Mutations in a nanobody against a PqqD family protein

The target was a PqqD family protein from Ignavibacteriota.

Target sequence: MSTFFIPENLAVSDSGFLFLPNTGETFSLNEMGRVIFRMLQQKRSEEEIIAEICSEYQVDRSIVSRDVDDFVSQLKNYSLIKVA

Starting nanobody, numbered sequentially along the chain: EVQLVESGGGLVQPGGSLRLSCAASGSTVSFYAMAWYRQAPGKGRELVAGINIDGETIYADSVKGRFTISRDNAKNTLYLQMNSLRPEDTAVYYCAFLVETNRFLARARYWGQGTLVTVSS

A model of the two together, with the target as the first chain:
């Protein structure tokens, strides 16, 4: 239910550039952004993504949760992901 | 505060070469992902080439092998070397800085006013 998918028209580069041809909007992901985006491409839930980051980097969960939630929200706002 | 000024456009014959420059002020080019776009008359703006903060590059399929994006940090300038130009490359070319919108994502926010490239015999 709360799964995301990547729009078919979104061009994604290995270097983390994202391009929407219909609007001309261009975005770039940093290294961690690419890691998180890859997990979204693999249909991982937001909760699973937060848990993975907390486990790997030993960062406080409240900080990770806030940052990931903001990221996912902005991805939705810019139509870089959609709710399935 | 951040300003981008494109230059180097002009009239060139098919098969010719041009180098576009994007001089930046109010910020340092090495701190941002940057890109070149173009817009032909009556068409939407399209990405031509991008370079991220790590120096990795991307090119539109239509320009691969002919165009090269680069940065000169000492001159605070972004370049687009355009070789083997075709009439289809005729457009106004814009450079852009991509600025972070959160900890993981940046979006194109600052643009120049553009420089016209016309490829015609």
């Amino acid at each position: 239910m709360s799964t995301f998918f990547i729009p078919e028209n979104l061009a994604v580069s290995d270097s983390g550039f994202l391009f929407l041809p219909n609007t001309g909007e261009t975005f770039s992901l940093n290294e961690m952004g690419r890691v998180i985006f890859r997990m979204l491409q693999q249909k991982r839930s937001e909760e699973e993504i937060i848990a993975e980051i907390c486990s790997e980097y030993q960062v406080d969960r409240s900080i990770v949760s806030r940052d990931v939630d903001d990221f996912v929200s902005q991805l939705k706002n810019y139509s870089l992901i959609k709710v399935a | 505060e951040v300003q981008l000024v494109e230059s180097g456009g002009g009239l060139v014959q098919p098969g010719g070469s041009l180098r576009l420059s994007c001089a930046a002020s109010g910020s340092t080019v090495s701190f941002y992902a940057m890109a070149w776009y173009r817009q032909a008359p009556g068409k939407g703006r399209e990405l031509v080439a991008g370079i991220n903060i790590d120096g990795e590059t991307i090119y539109a399929d239509s320009v691969k092998g002919r165009f090269t994006i680069s940065r000169d940090n000492a001159k605070n300038t972004l370049y687009l070397q355009m070789n083997s130009l075709r009439p289809e490359d005729t457009a106004v070319y814009y450079c852009a800085f991509l600025v972070e919108t959160n900890r993981f994502l940046a979006r194109a926010r600052y643009w120049g006013q553009g420089t016209l490239v016309t490829v015609s015999s």

All structures and binding effects here were computed rather than measured, so experiments might show something different.

Trial 1, N102F/A108S, ranked far worse than the starting design. In the binder's CDR3, N102 had lain against target F71 and Q74 and hydrogen-bonded to Q74, while A108 had paired its backbone with target T26. The mutant could not be placed reliably, leaving the cause and each mutation's share unknown.

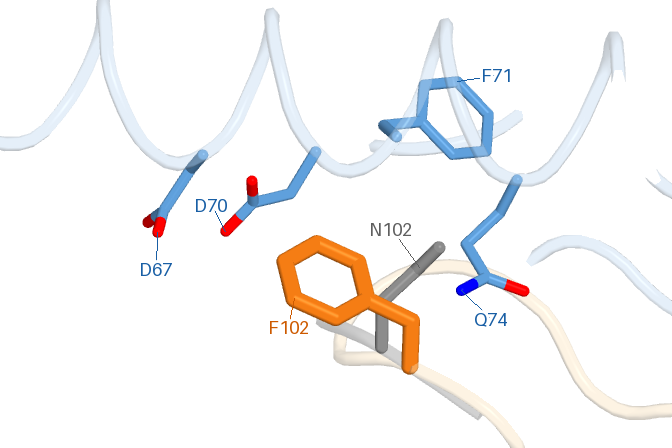
N102F near target D67, D70, F71 and Q74, with the old side chain gray, the new one orange and target residues blue. The close-ups each come from a single predicted structure, whose polar contacts are dashed; the text follows the consensus of the predictions, so the two can differ.

Trial 2, N102V/R107S, was predicted to impair binding. Valine could not make N102's side-chain hydrogen bond, and serine removed a CDR3 arginine that had formed a salt bridge with target E25 and rested on F27 and Y78. Either loss may have mattered, but the mutant's pose was uncertain.

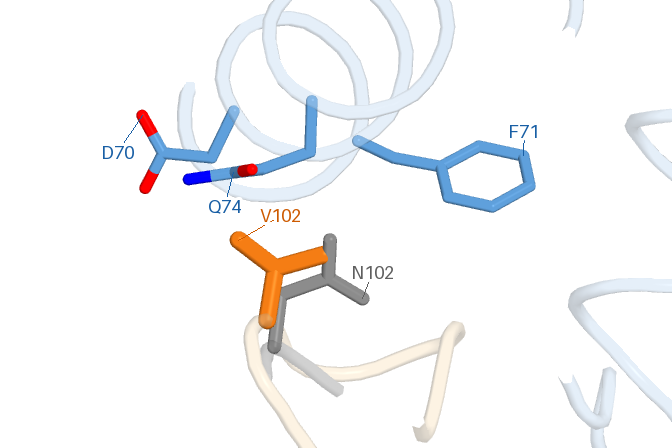
N102V beside target D70, F71 and Q74.

In trial 3, L105N, predicted affinity decreased sharply. Binder L105 in CDR3 had sat among target F27, L29, F71, L75, Y78 and L80. No dependable pose emerged, but asparagine is close to leucine in size, so the likely problem was a polar amide facing a hydrophobic pocket.

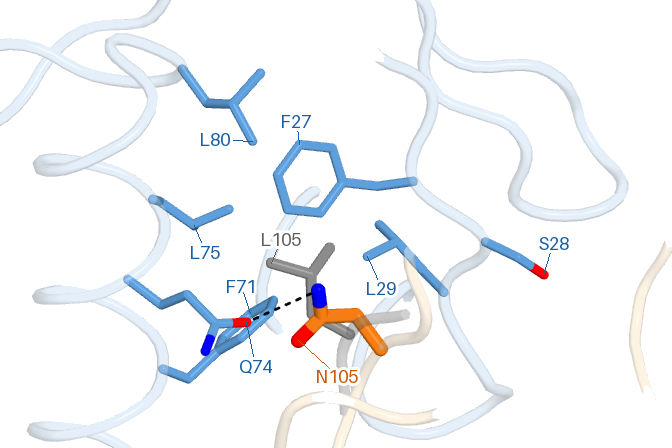
L105N among target F27, L29, F71, L75 and L80.

Trial 4, A33P, left the ranking about the same. The CDR1 alanine had only grazed target F17 and S28, whereas proline settled against S28. The closer contact brought no clear advantage, and the starting design remained the running best.

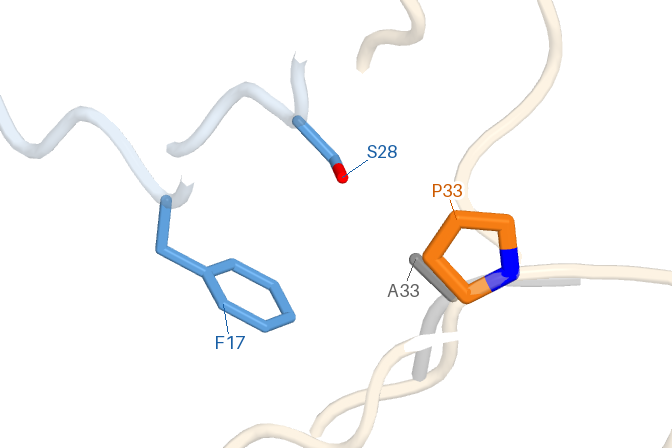
A33P with target F17 and S28.

Trial 5, A106T, ranked worse. This CDR3 residue kept its backbone pairing with target S28 and added a hydrogen bond to the same backbone. Elsewhere, binder L98 lost target F27, and binder T101 traded its hydrogen bonds to target Q74 for contact with Y78. The branched threonine may have shifted how the loop sat.

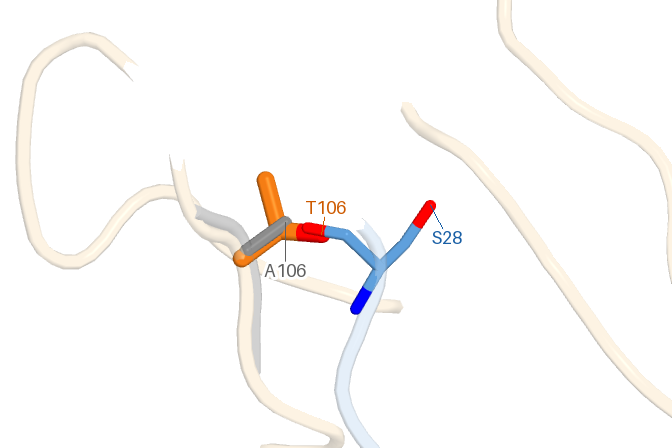
A106T next to target S28.

With N102G in trial 6, predicted affinity hardly changed, and the mutation was not kept. Glycine gave up the hydrogen bond and retained only a faint contact with target Q74, while binder L105 lost target F71 and L75. The asparagine side chain therefore seemed dispensable, and its loss alone was unlikely to explain trials 1 and 2.

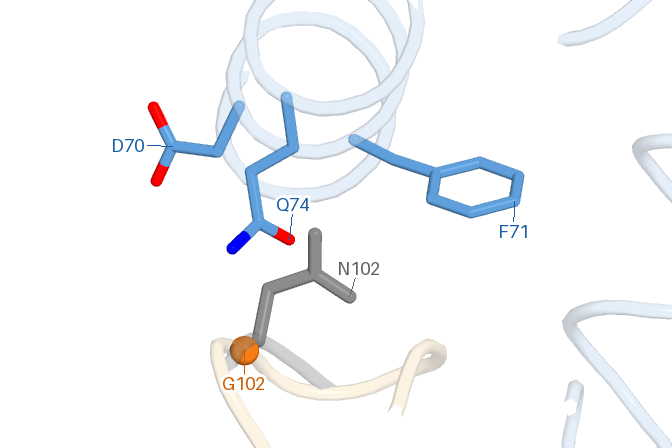
N102G near target D70, F71 and Q74.

Trial 7, L98F, was predicted to improve binding and became the running best. Like leucine, the CDR3 phenylalanine lay on target F17, T26, F27 and S28, and its broader ring probably covered these strands more fully. Binder A108 also gained packing against target T26. Binder T101 again exchanged its hydrogen bonds to target Q74 for contact with Y78, suggesting that those bonds were not essential.

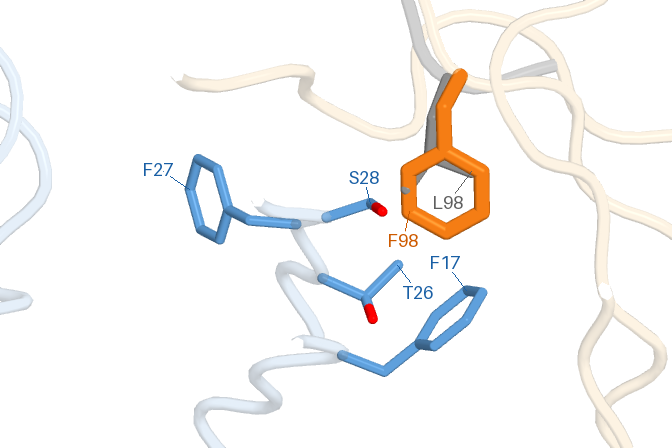
L98F against target F17, T26, F27 and S28.

Trial 8, F98S/F104N, ranked worse than the new running best. Serine left the target's strands almost untouched, just brushing S28. At CDR3 position 104, asparagine kept the backbone bond to target N30 and added another hydrogen bond there, but lost I36 and D67. Binder L105 also lost target L29. The new bond apparently could not make up for removing both rings.

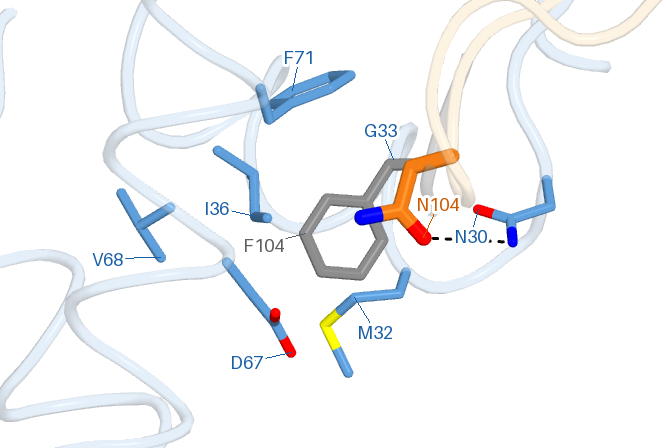
F104N among target N30, M32, G33, I36, D67 and F71.

Trial 9, L105I, made little difference to predicted binding, so leucine stayed. Isoleucine held on to target F27, L29 and F71 without reaching L75, Y78 or L80. Nonpolar contact with the first group appeared to be enough.

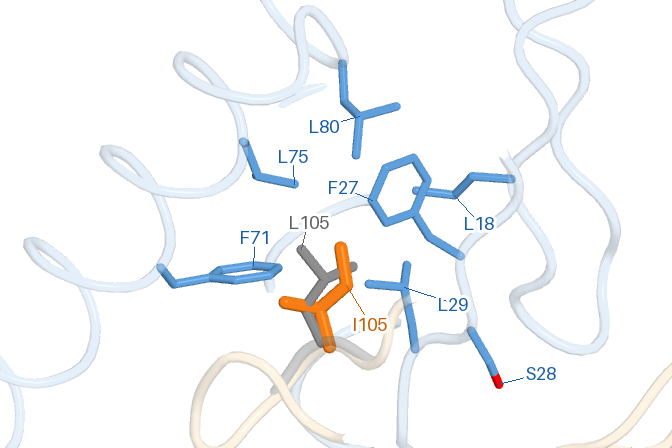
L105I with target F27, L29, F71, L75 and L80.

Trial 10, E56Y/N102Q, ranked about level with the running best and was set aside. In CDR2, tyrosine leaned on target R34, which glutamate had scarcely reached. Binder Q102 kept contact with target F71 and Q74 and hydrogen-bonded to D70 and the D67 backbone. The added contacts may have gained little over exposure to water.

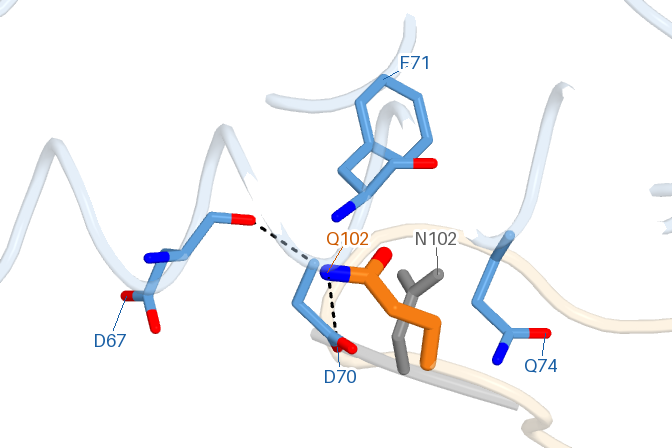
N102Q beside target D67, D70, F71 and Q74.

In trial 11, E56D, predicted affinity was essentially unchanged. The shorter aspartate met target S15 and formed a salt bridge with R34, and binder N52 gained a hydrogen bond to the backbone of target L29. These gains did not explain the flat result, and E56 was retained.

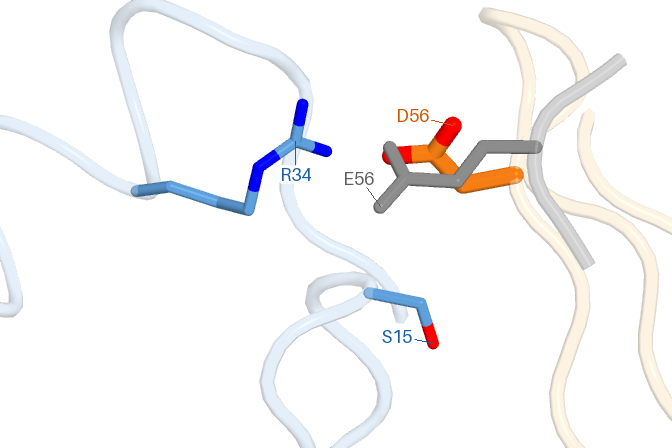
E56D with target S15 and R34.

Trial 12, L105Y/R107V, was predicted to impair binding severely. Tyrosine kept target F27, L29 and F71 but exchanged L75, Y78 and L80 for Q74 and a hydrogen bond to D70. Valine kept only target F27, losing Y78 and the E25 salt bridge. Contacts shifted as far away as the framework, where binder Y37 lost its packing against target T26. A bulky tyrosine, a missing arginine or both could have been responsible.

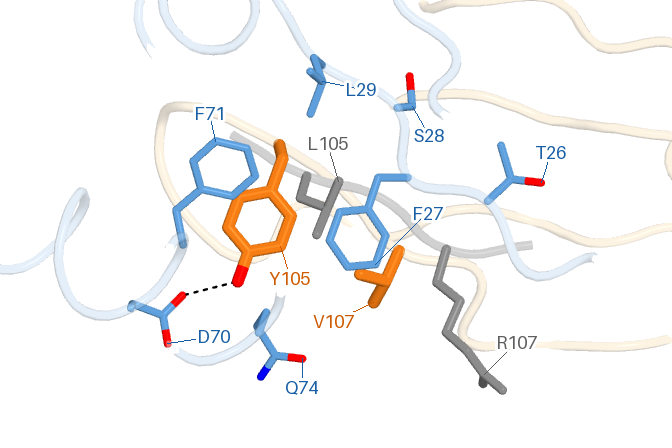
L105Y/R107V near target F27, L29, D70, F71 and Q74.

Trial 13, A33T/F104L, ranked much like the running best and was not adopted. Threonine made firmer contact with target F17. Leucine preserved the backbone bond to target N30 and contact with M32 and F71, but lost G33, I36 and D67. A smaller hydrophobic residue seemed acceptable at 104, although T33 might have masked a cost.

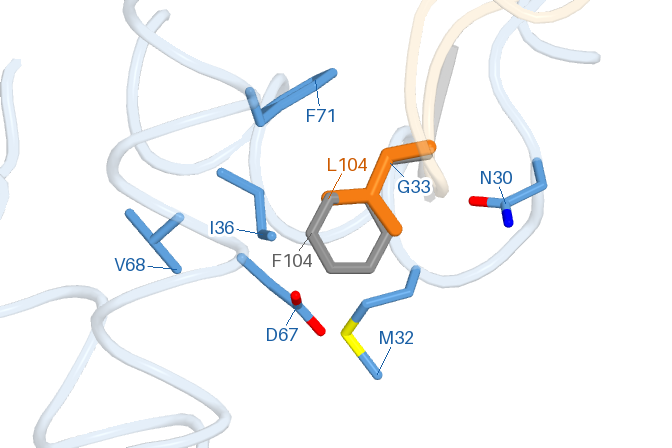
F104L among target N30, M32, G33, I36, D67 and F71.

Predicted affinity decreased in trial 14, G50Q. The CDR2 glycine had been marginally in contact with target F17, and glutamine formed a hydrogen bond to target S28. That bond did not account for the decline. One possibility was that a long polar side chain fitted poorly in the space available.

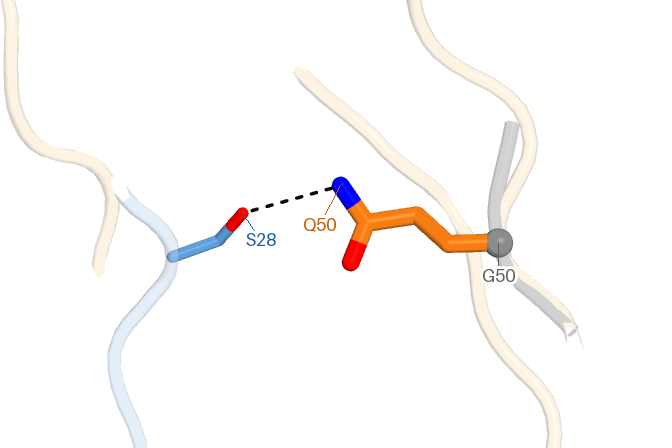
G50Q beside target S28, with the old binder laid onto the new pose.

Trial 15, M34A/I51L, had no clear effect on the ranking, and neither mutation was kept. Binder positions 34 in CDR1 and 51 in CDR2 only skimmed target F17 both before and after, consistent with a minor role at the interface.

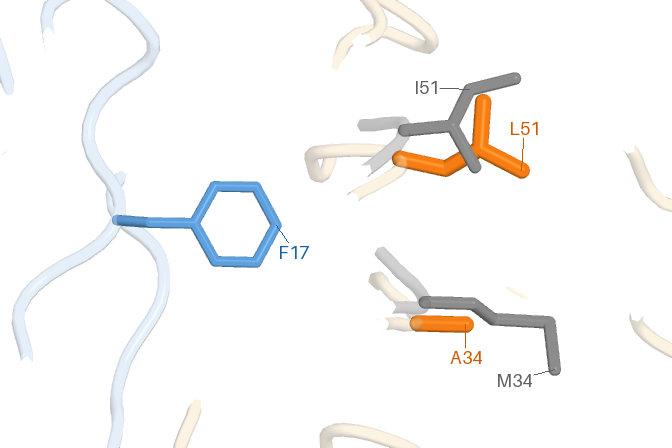
M34A/I51L near target F17.

Trial 16, L105E, ranked far worse. The mutant had no trustworthy pose, but glutamate would have brought a charge into the pocket around target F27, L29 and F71. Together with the poor result for asparagine and the neutral one for isoleucine, this pointed to a need for a nonpolar side chain.

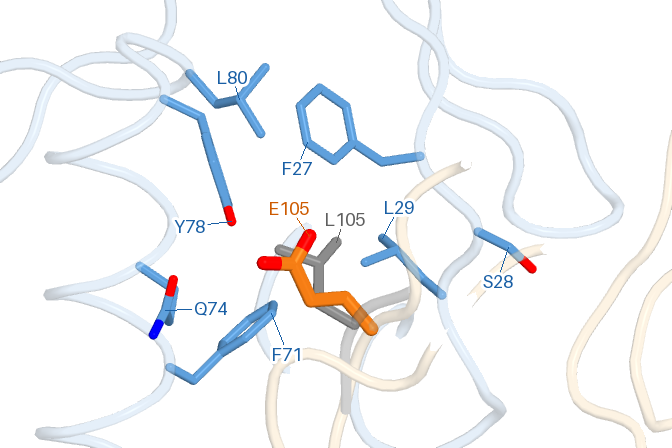
L105E among target F27, L29, F71, Y78 and L80.

Trial 17, F98I/R107H, brought a large decrease in predicted affinity. Isoleucine kept target F17, F27 and S28 but lost T26. Histidine still lay against target F27 and Y78, with a hydrogen bond replacing the salt bridge to E25. Binder T101 and N102 also lost contact with target Y78 and Q74, respectively. Reduced strand coverage and weaker charge pairing were both plausible causes and could not be separated.

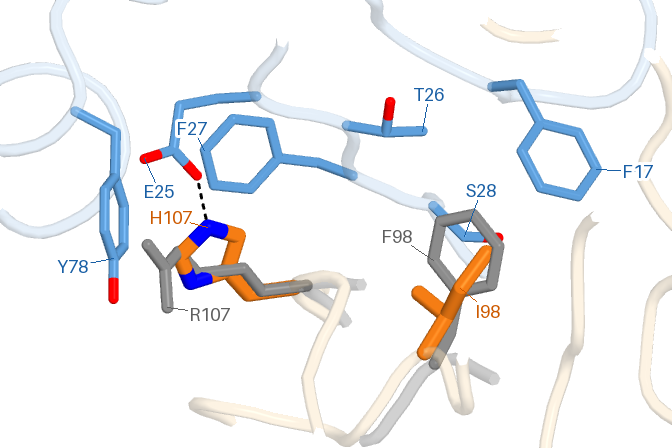
F98I/R107H with target F17, E25, T26, F27, S28 and Y78.

In trial 18, I58M/F98R was predicted to impair binding greatly. Binder I58 in CDR2 had touched target S13 and F17, adjoining the patch under binder F98. No reliable complex was obtained. Placing a charged arginine on that partly aromatic surface was a likely cost, though methionine may have contributed.

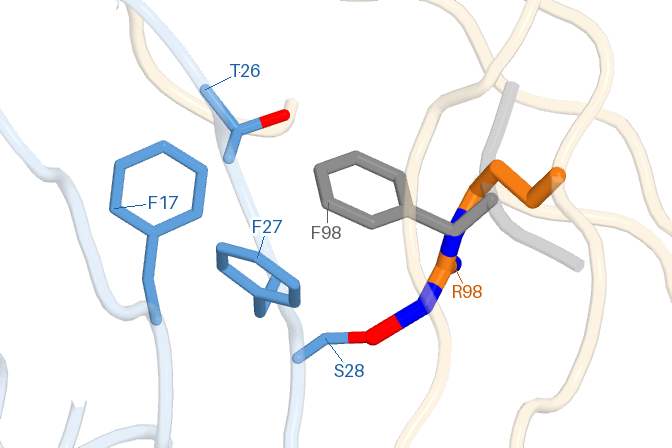
F98R near target F17, T26, F27 and S28.

Trial 19, D54Y/I58H, ranked better and became the running best. Binder D54 in CDR2 had formed a salt bridge with target R34 in the starting design but had no stable contact in the L98F design. Tyrosine lay against target N30 and E31 and hydrogen-bonded to the E31 backbone. Histidine kept isoleucine's contacts with target S13 and F17. Elsewhere, binder L47 regained target F19, and binder A108 lost its packing against target T26. The tyrosine contacts offered the most visible explanation, but neither mutation was tested alone.

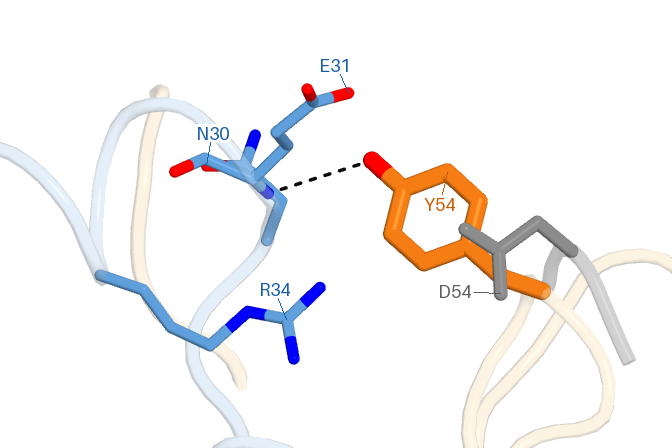
D54Y beside target N30, E31 and R34.

The best design overall carried D54Y/I58H/L98F. It ranked far better than the starting nanobody, and its interface was predicted with confidence.

Final sequence: EVQLVESGGGLVQPGGSLRLSCAASGSTVSFYAMAWYRQAPGKGRELVAGINIYGETHYADSVKGRFTISRDNAKNTLYLQMNSLRPEDTAVYYCAFFVETNRFLARARYWGQGTLVTVSS

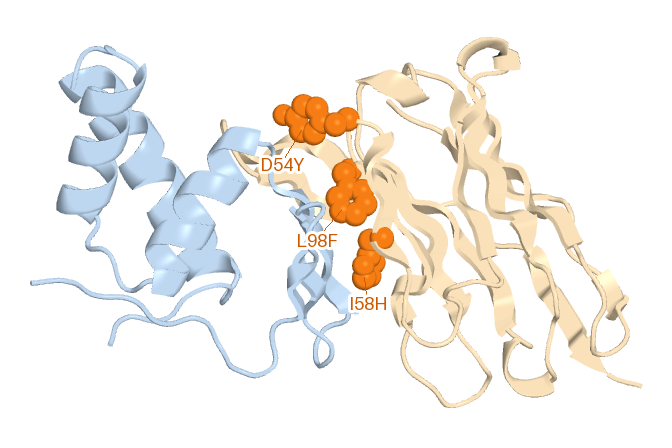
The final complex, with the target pale blue, the binder pale orange and the side chains that differ from the start as orange spheres.

The predictions favored a binder whose CDR3 ran along a target strand, with the backbones of binder F104, A106 and A108 bonded to target N30, S28 and T26, respectively. Hydrophobic side chains appeared to anchor this arrangement. Binder position 98 did best with phenylalanine over target F17 and T26 to S28, and position 105 with leucine or isoleucine against target F27, L29 and F71. Binder position 104 suited phenylalanine, or possibly leucine, against target M32 and F71. Binder R103 and R107 supplied salt bridges to target D67 and E25. R103 was never varied, and every replacement of R107 ranked worse, though always alongside another mutation. In CDR2, the predictions favored Y54 at the start of the target's E31 helix, together with H58.

The changes to avoid, by these predictions, were polar or charged residues at binder position 105 and probably 98, and the larger side chains tried at G50 and A106. Extra polar contacts from binder positions 56 and 102 brought no clear predicted gain, so hydrophobic fit around the backbone pairing seemed to matter more than additional hydrogen bonds.